User: An arginine sits on a strand of my target, serine 3-dehydrogenase from Bacteroidota, beside a helix rich in acidic residues. An antibody Fv is modelled against that site.

Target: MKKAIIVGTTSGIGKGLAELLVEKQYQVGITGRRTERLEALTAQKPDFYISRTFDVTDTKETSDKLDALTAELGGLDLLIICSGTGDENNGLEFAVTISRQ

Starting design: VH: DVQLQESGPSLVKPSQTLSLTCSVTGDSITNQTWSWIRKFPGNRLEYMGYVGSSGSPYYNPSLKSRISITRDTSKNQYYLDLNSVTTEDTATYYCANFRLRYWGQGTLVTVSA VL: DIVLTQSPATLSVTPGNSVSLSCRASQSVSRHLHWYQQKSHESPRLLIKYASYLQSGIPSRFSGSGSGTDFTLSINSVETEDFGMYFCQQSDILPLTFGGGTKLEIK

Co-folded model of the target and the binder:
Amino acid sequence: MKKAIIVGTTSGIGKGLAELLVEKQYQVGITGRRTERLEALTAQKPDFYISRTFDVTDTKETSDKLDALTAELGGLDLLIICSGTGDENNGLEFAVTISRQ
Amino acid sequence: DVQLQESGPSLVKPSQTLSLTCSVTGDSITNQTWSWIRKFPGNRLEYMGYVGSSGSPYYNPSLKSRISITRDTSKNQYYLDLNSVTTEDTATYYCANFRLRYWGQGTLVTVSA
Amino acid sequence: DIVLTQSPATLSVTPGNSVSLSCRASQSVSRHLHWYQQKSHESPRLLIKYASYLQSGIPSRFSGSGSGTDFTLSINSVETEDFGMYFCQQSDILPLTFGGGTKLEIK
């Protein structure tokens, strides 16, 4: 089973990508700042999601949480970093960074 | 059905290297993250580190200069090497998966002159 | 490192009675807190994962609750087979850490 982490999963785009990857039979590490939203998503498909809340006040702690999440997934095939920007030229623009392992 | 079994010496002299093997059956070691844990006299448990599905290790900072965790995918085994042991390293050593669902039976290693 | 403090250190109980065991984390671990039983000369046995999810094969008299820093393992109507050590363990952040344990013994 392929393994993915999505940073920014509680955004609309990040959540949509997480749901799509679960439909494609990925196990998905979901991350963000809102613990309750991550837990709600995890409860929908608990066999497919593992969550981590990131408080970015400590870079070492964030790294140790990401490493724990990767180890718990049992590897990482796909890393997606989601960000959204305001409307530019007639649409919502977002950035998706994909890193294959 | 995943099963793990530790093997290695039960007695190691101070300053030597403690070397243990974990044999895994029922799954390929490339499919999970695999851990070493030890339990001291007095029931204190310590997480020592892991080897990831890619073969990359993690070491508890408390052991970083002394510990090595490696694997051999052709034998479906992973290994613990702990250098420069003292009597304070006397413990029962366990292998387990990262989620700590599947454990070996444990092996007592005594460090004594 | 996250310190997990278990209390009480020892709990004496008559079979048939119910008990609660406490685990307190030095910082929030969300729901990444798991419970284990270990009997003499045996390996740890996973009872509860992610604070409240009962592991397959574990009797329903075991239950877990809590989130953040305060967690409880409850055993409803303790049976003689339940005596032994109980440990909590967090998996939110590396290194993984364990509580000091609670010994459940016959009164």
């Amino acid at each position: 089973m392929k393994k993915a982490i999505i940073v920014g999963t509680t955004s609309g785009i990040g959540k949509g990508l997480a749901e799509l990857l679960v439909e494609k039979q990925y196990q998905v590490g979901i991350t963000g700042r809102r613990t309750e939203r991550l837990e709600a998503l995890t409860a929908q498909k608990p066999d497919f999601y593992i969550s981590r809340t990131f408080d970015v006040t400590d870079t070492k702690e964030t790294s140790d949480k990401l490493d724990a999440l990767t180890a718990e997934l049992g590897g990482l095939d796909l890393l997606i970093i989601c960000s959204g920007t305001g409307d530019e030229n007639n649409g919502l623009e977002f950035a998706v960074t994909i890193s294959r392992q | 059905d995943v099963q793990l079994q530790e093997s290695g010496p039960s007695l190691v002299k101070p300053s030597q290297t403690l070397s243990l093997t974990c044999s895994v059956t029922g799954d390929s070691i490339t499919n999970q993250t695999w851990s070493w844990i030890r339990k001291f006299p007095g029931n204190r448990l310590e997480y020592m580190g892991y080897v990831g599905s890619s073969g990359s290790p993690y070491y508890n900072p408390s052991l970083k200069s002394r510990i090595s965790i490696t694997r051999d995918t052709s034998k479906n085994q992973y290994y613990l090497d702990l250098n420069s042991v003292t009597t304070e390293d006397t413990a029962t050593y366990y292998c387990a998966n990262f989620r700590l669902r599947y454990w070996g039976q444990g092996t007592l290693v005594t460090v004594s002159a | 490192d996250i310190v997990l403090t278990q209390s009480p250190a020892t709990l004496s109980v008559t079979p048939g009675n119910s008990v609660s065991l406490s685990c307190r984390a030095s910082q929030s671990v969300s729901r990444h807190l798991h419970w284990y039983q270990q009997k003499s000369h045996e390996s740890p046995r996973l009872l509860i994962k992610y604070a409240s999810y009962l592991q397959s094969g574990i009797p329903s008299r075991f239950s877990g609750s809590g989130s953040g820093t305060d967690f409880t393992l409850s055993i409803n109507s303790v049976e003689t087979e339940d005596f032994g050590m109980y440990f909590c363990q967090q998996s939110d952040i590396l290194p993984l850490t364990f509580g000091g344990g609670t010994k459940l013994e016959i009164k």

How do they meet?

Reply: All structures and binding effects here come from a model's assessment of the predicted interface, not from measurement. The light chain meets that arginine, target R52, and the helix from target E61 onward, while the heavy chain covers its end around target A71 and E72. Binder residues are labelled heavy or light, and numbering is sequential along each chain.

User: The first trial is heavy R99T, in CDR-H3. The arginine rests against target E72 and hydrogen-bonds to its backbone. What happens to binding?

Reply: Predicted binding stays about level, so the starting design remains the running best. Threonine only grazes target E72, and light Y50 stops packing against that glutamate. The arginine's contacts appear dispensable in this setting.

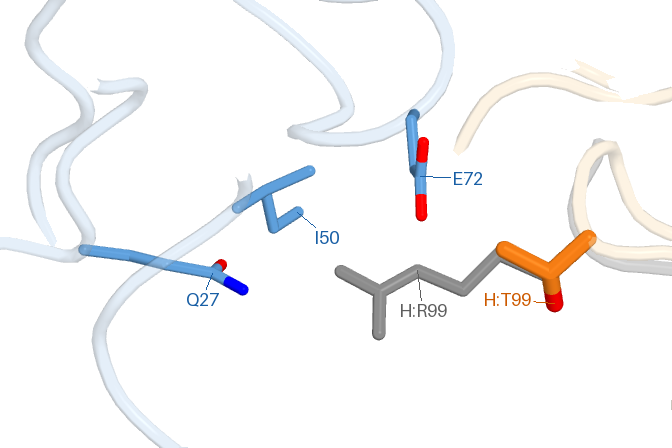
Heavy R99T near target I50 and E72, with the old side chain gray, the new one orange and target residues blue. Here and below, any dashes link polar atoms that lie close in one sampled model; the text follows the consensus of the predictions, so the two can differ.

User: Light L94, in CDR-L3, lies against target D67 and A68. True or false: light L94Y would outperform the running best.

Reply: False, it is predicted to underperform badly. Tyrosine keeps target A68 but loses D67, and the pose shifts, rearranging contacts on both chains. The ring may be too bulky to sit where leucine does.

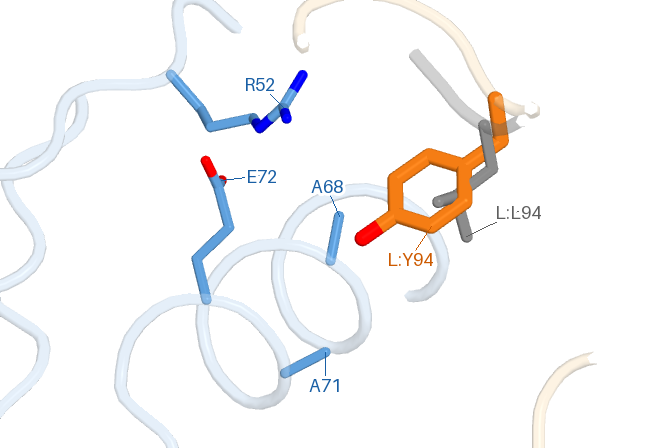
Light L94Y near target R52, A68, A71 and E72, with the old binder laid onto the new pose.

User: Light D92, in CDR-L3, forms salt bridges with target R52 and K65, and its backbone hydrogen-bonds to that arginine. How does light D92H compare in affinity?

Reply: Its predicted affinity falls far short. The backbone bond survives, but both salt bridges go, and light I93 loses target E61 and D64. The negative charge probably helps hold this loop against the helix.

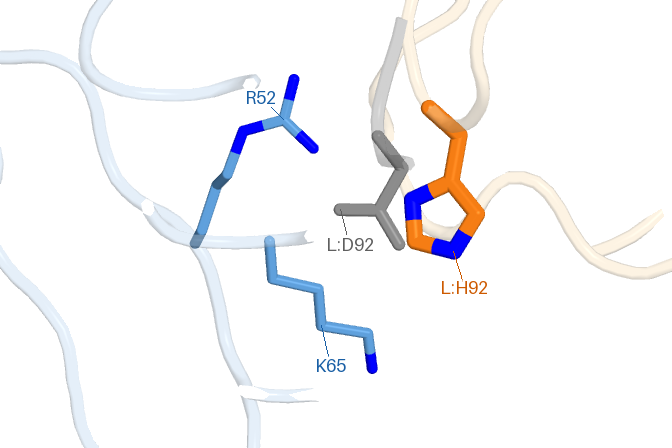
Light D92H beside target R52 and K65.

User: Neighbouring light S91 hydrogen-bonds through its backbone to target R52. Is light S91Y a downgrade?

Reply: No, it is a predicted upgrade and becomes the running best. Tyrosine keeps the backbone bond and adds packing against target E72. That packing seems to outweigh the losses: light Y50 lets go of target E72, and light D92 loses its salt bridge to target R52.

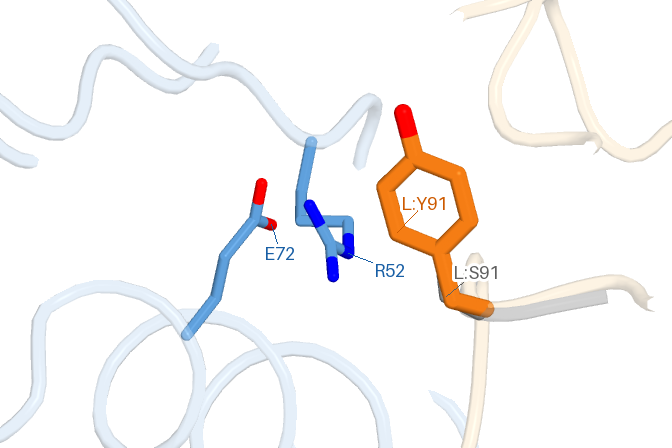
Light S91Y beside target R52 and E72.

User: Light D92 now has its backbone bond to target R52 and a salt bridge to target K65. Does light D92S leave binding intact?

Reply: No, it severely impairs predicted binding. The model finds no reliable pose, so there are no new contacts to read. Serine is small and polar but uncharged, which suggests that polarity cannot replace the salt bridge.

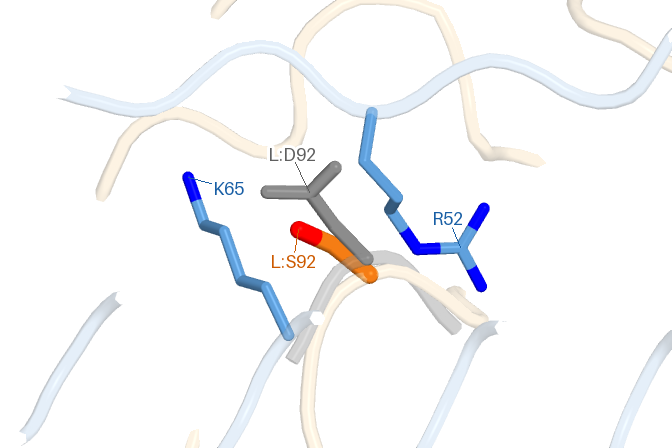
Light D92S with target R52 and K65.

User: Light D92K and light L94F together replace the aspartate paired with target K65 and the leucine on target D67 and A68. What happens to binding?

Reply: It is expected to deteriorate sharply, and the Fv cannot be placed with confidence. Lysine may repel target R52 and K65, and phenylalanine may crowd the helix, but this trial cannot separate the two.

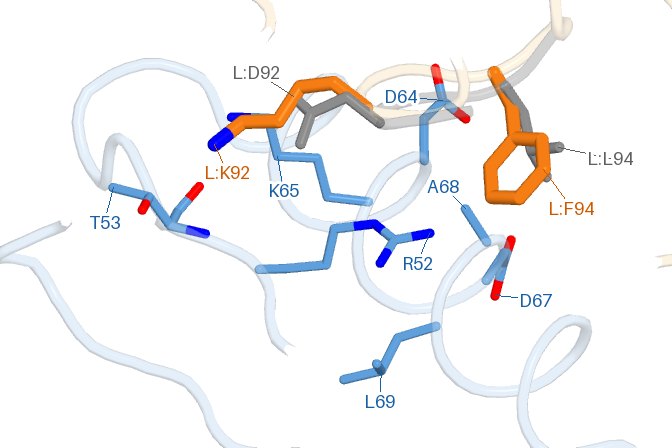
Light D92K and L94F laid onto the earlier pose, near target R52, K65, D67 and A68.

User: Heavy Y50, in CDR-H2, packs against target A71, while light Y53, in CDR-L2, has no steady contact. True or false: heavy Y50F with light Y53K would outperform the running best.

Reply: True, the pair is predicted to outperform it, and both substitutions carry forward alongside light S91Y. Phenylalanine still covers target A71, and lysine just brushes target P46. Light R31 gains a salt bridge to target E39, while heavy R99 stops packing against target E72 and light Q27 loses its hydrogen bond to target E61. A less polar ring may suit the alanine, and positive charge may suit this acidic site, but neither substitution can be credited alone.

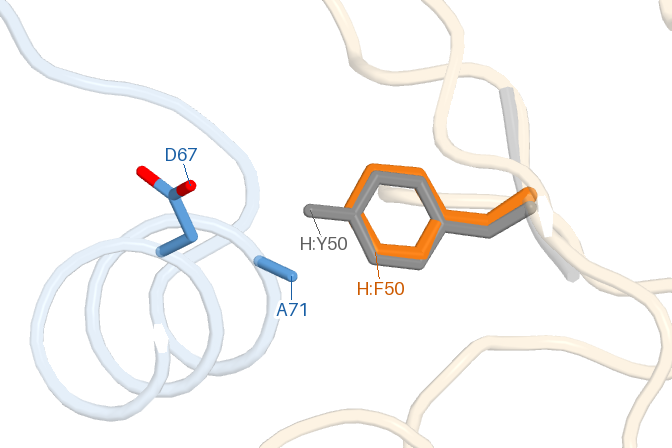
Heavy Y50F beside target D67 and A71.

User: In this running best, heavy R99 keeps only its hydrogen bond to the backbone of target E72. How does heavy R99T compare here?

Reply: It falls far short in predicted affinity, with no trustworthy pose. The same substitution is neutral in the starting design, so tolerance depends on the surrounding sequence. The interface may now rely more on that bond, though the contacts do not show why.

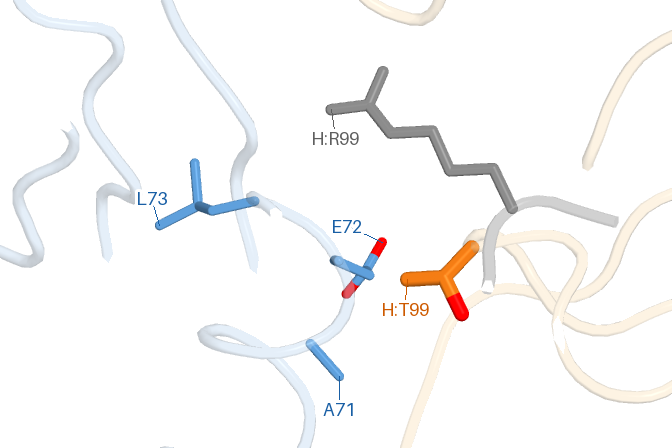
Heavy R99T near target A71, E72 and L73.

User: Light Y91 leans on target E72 and bonds through its backbone to target R52. Should light Y91R count as a downgrade?

Reply: Yes, a large predicted downgrade. Arginine keeps the backbone bond but neither packs against target E72 nor forms a salt bridge with it. New hydrogen bonds, from light H32 to target R52 and light Y50 to target E72, do not compensate. The ring's packing probably matters more here than an opposite charge.

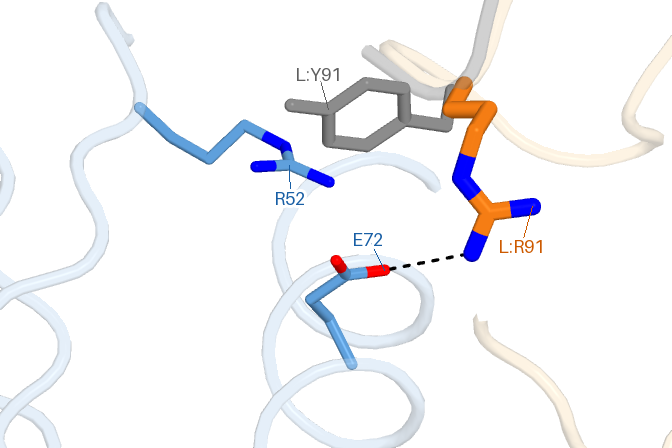
Light Y91R beside target R52 and E72.

User: Light Y91S with light D92I replaces the ring on target E72 and the aspartate facing target K65. Does that leave binding intact?

Reply: No, modelled binding suffers greatly, and no dependable pose emerges. Serine undoes an earlier gain, while isoleucine cannot form a salt bridge. Both plausibly contribute, in unknown shares.

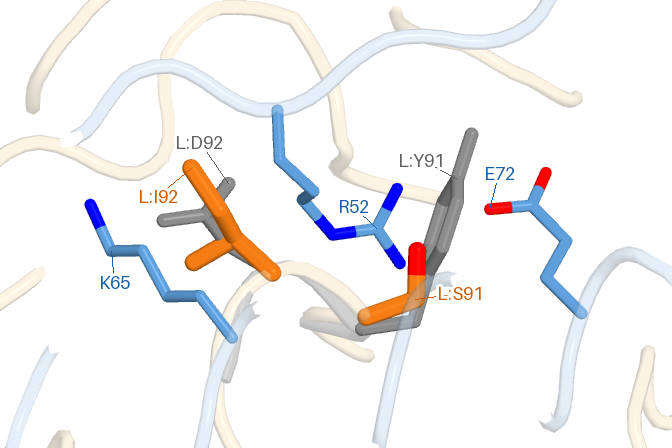
Light Y91S and D92I laid onto the earlier pose, near target R52, K65 and E72.

User: Light I93, in CDR-L3, lies across target E61, D64 and K65. What happens to binding with light I93T?

Reply: Predicted binding deteriorates. Threonine holds target D64 and K65 but loses E61, although light L94 gains a backbone-to-backbone hydrogen bond with target D64. The larger isoleucine likely covers the hydrocarbon parts of these charged side chains better.

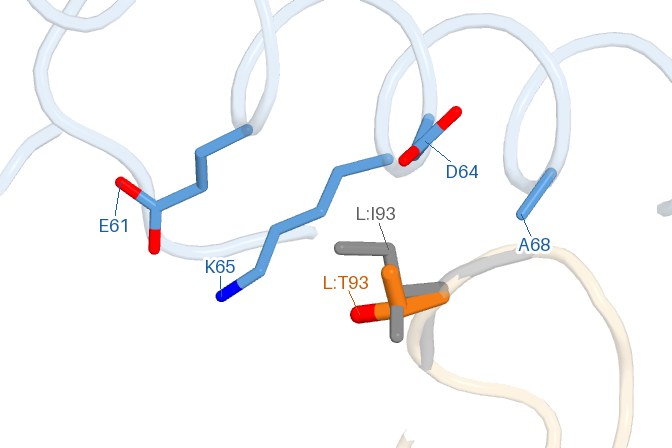
Light I93T among target E61, D64, K65 and A68.

User: True or false: light I93D, replacing that same isoleucine on target E61, D64 and K65, would outperform the running best.

Reply: False, it is expected to underperform by a wide margin, and its placement is uncertain. Aspartate gives up nonpolar surface and would put negative charge near target E61 and D64, which may explain why it fares worse than threonine.

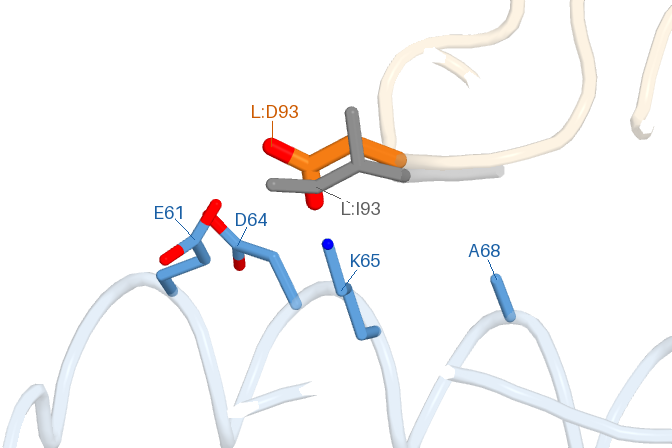
Light I93D laid onto the earlier pose, near target E61, D64 and K65.

User: How does light D92Y compare with the running best, where the aspartate bonds to target R52 through its backbone and pairs with target K65?

Reply: Its computed affinity falls far short. Tyrosine keeps the backbone bond, packs against target R52 and K65, and hydrogen-bonds to the backbone of target T53. Light Q27 also regains its bond to target E61. Yet the salt bridge is gone, and these added contacts apparently cannot make up for it.

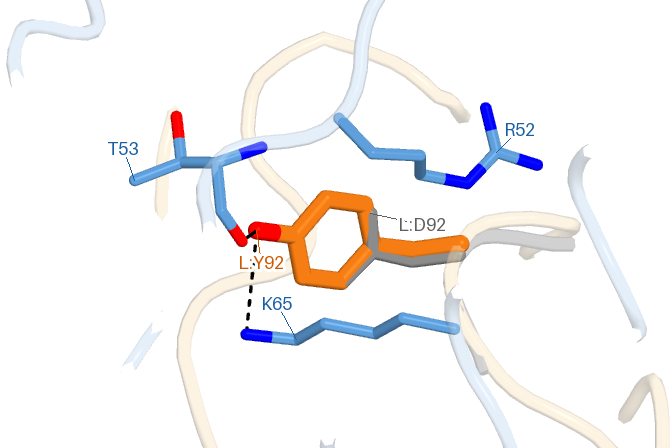
Light D92Y beside target R52, T53 and K65.

User: Light S30, in CDR-L1, skims target T35 and T53, and light L94 rests on target D67 and A68. Is light S30G with light L94G a downgrade?

Reply: Yes, a steep one in the prediction, without a settled pose. Losing the leucine's packing is a plausible cause, but glycines could also loosen both loops, and neither substitution is tested alone.

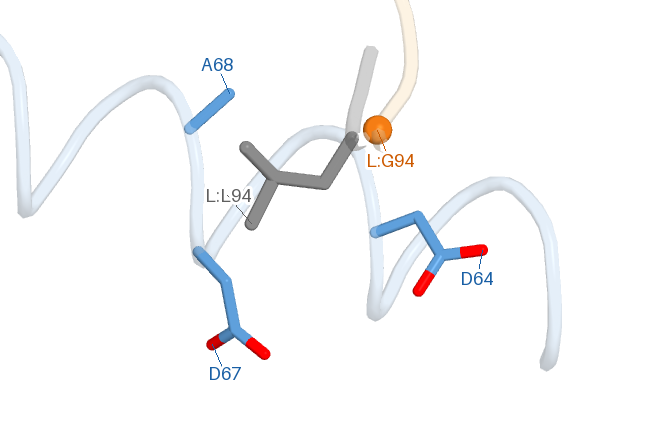
Light L94G laid onto the earlier pose, near target D64, D67 and A68.

User: Light H32, in CDR-L1, hydrogen-bonds to the backbone of target S51 and lies against target R52. Light Y50, in CDR-L2, has only glancing contact with target E39 and S51. Does light H32G with light Y50F leave binding intact?

Reply: No, predicted binding is much weaker, and the model offers no convincing complex. Glycine removes a side chain that grips the target's strand, which seems the likelier cause, although the lost tyrosine hydroxyl may matter too.

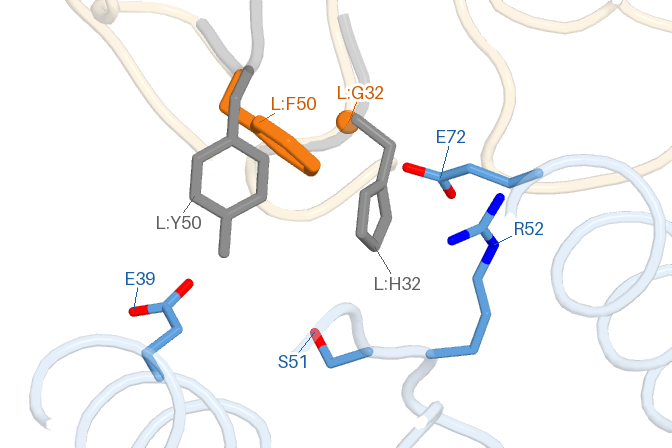
Light H32G and Y50F laid onto the earlier pose, near target E39, S51, R52 and E72.

User: Which design is best overall?

Reply: It is the one carrying light S91Y, light Y53K and heavy Y50F. Its interface is confidently modelled, and it is predicted to bind better than the starting design.

Final design: VH: DVQLQESGPSLVKPSQTLSLTCSVTGDSITNQTWSWIRKFPGNRLEYMGFVGSSGSPYYNPSLKSRISITRDTSKNQYYLDLNSVTTEDTATYYCANFRLRYWGQGTLVTVSA VL: DIVLTQSPATLSVTPGNSVSLSCRASQSVSRHLHWYQQKSHESPRLLIKYASKLQSGIPSRFSGSGSGTDFTLSINSVETEDFGMYFCQQYDILPLTFGGGTKLEIK

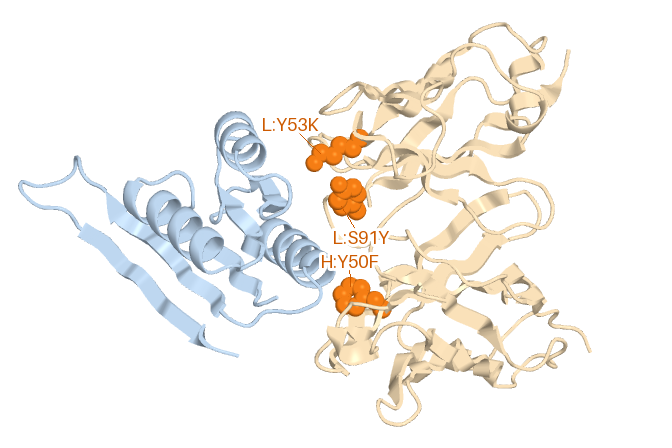
The whole final complex, with the target pale blue, the binder pale orange and side chains that differ from the start as orange spheres.

User: What does this target want from a binder?

Reply: The predictions favor a CDR-L3 that combines packing with one well-placed charge. That means tyrosine at light 91 against target E72, aspartate at light 92 paired with target K65, and backbone hydrogen bonds from both to target R52. Aliphatic side chains follow along the helix, with isoleucine at light 93 and leucine at light 94.

Around that loop, the favored design keeps light H32 on the strand and light R31 paired with target E39. Heavy T33, F50 and F98 cover target A71, while heavy S53 and R99 bond to the target's backbone near the helix end. Heavy F50 and light K53 are supported only as a pair.

The predictions argue against removing the charge at light 92, even for extra contacts, and against arginine at light 91, polar or acidic residues at light 93, and a bulky ring at light 94. Glycine at contact positions looks risky, though it appears only in paired substitutions. Heavy R99 is best kept, since a residue that is dispensable in one design can matter greatly in another.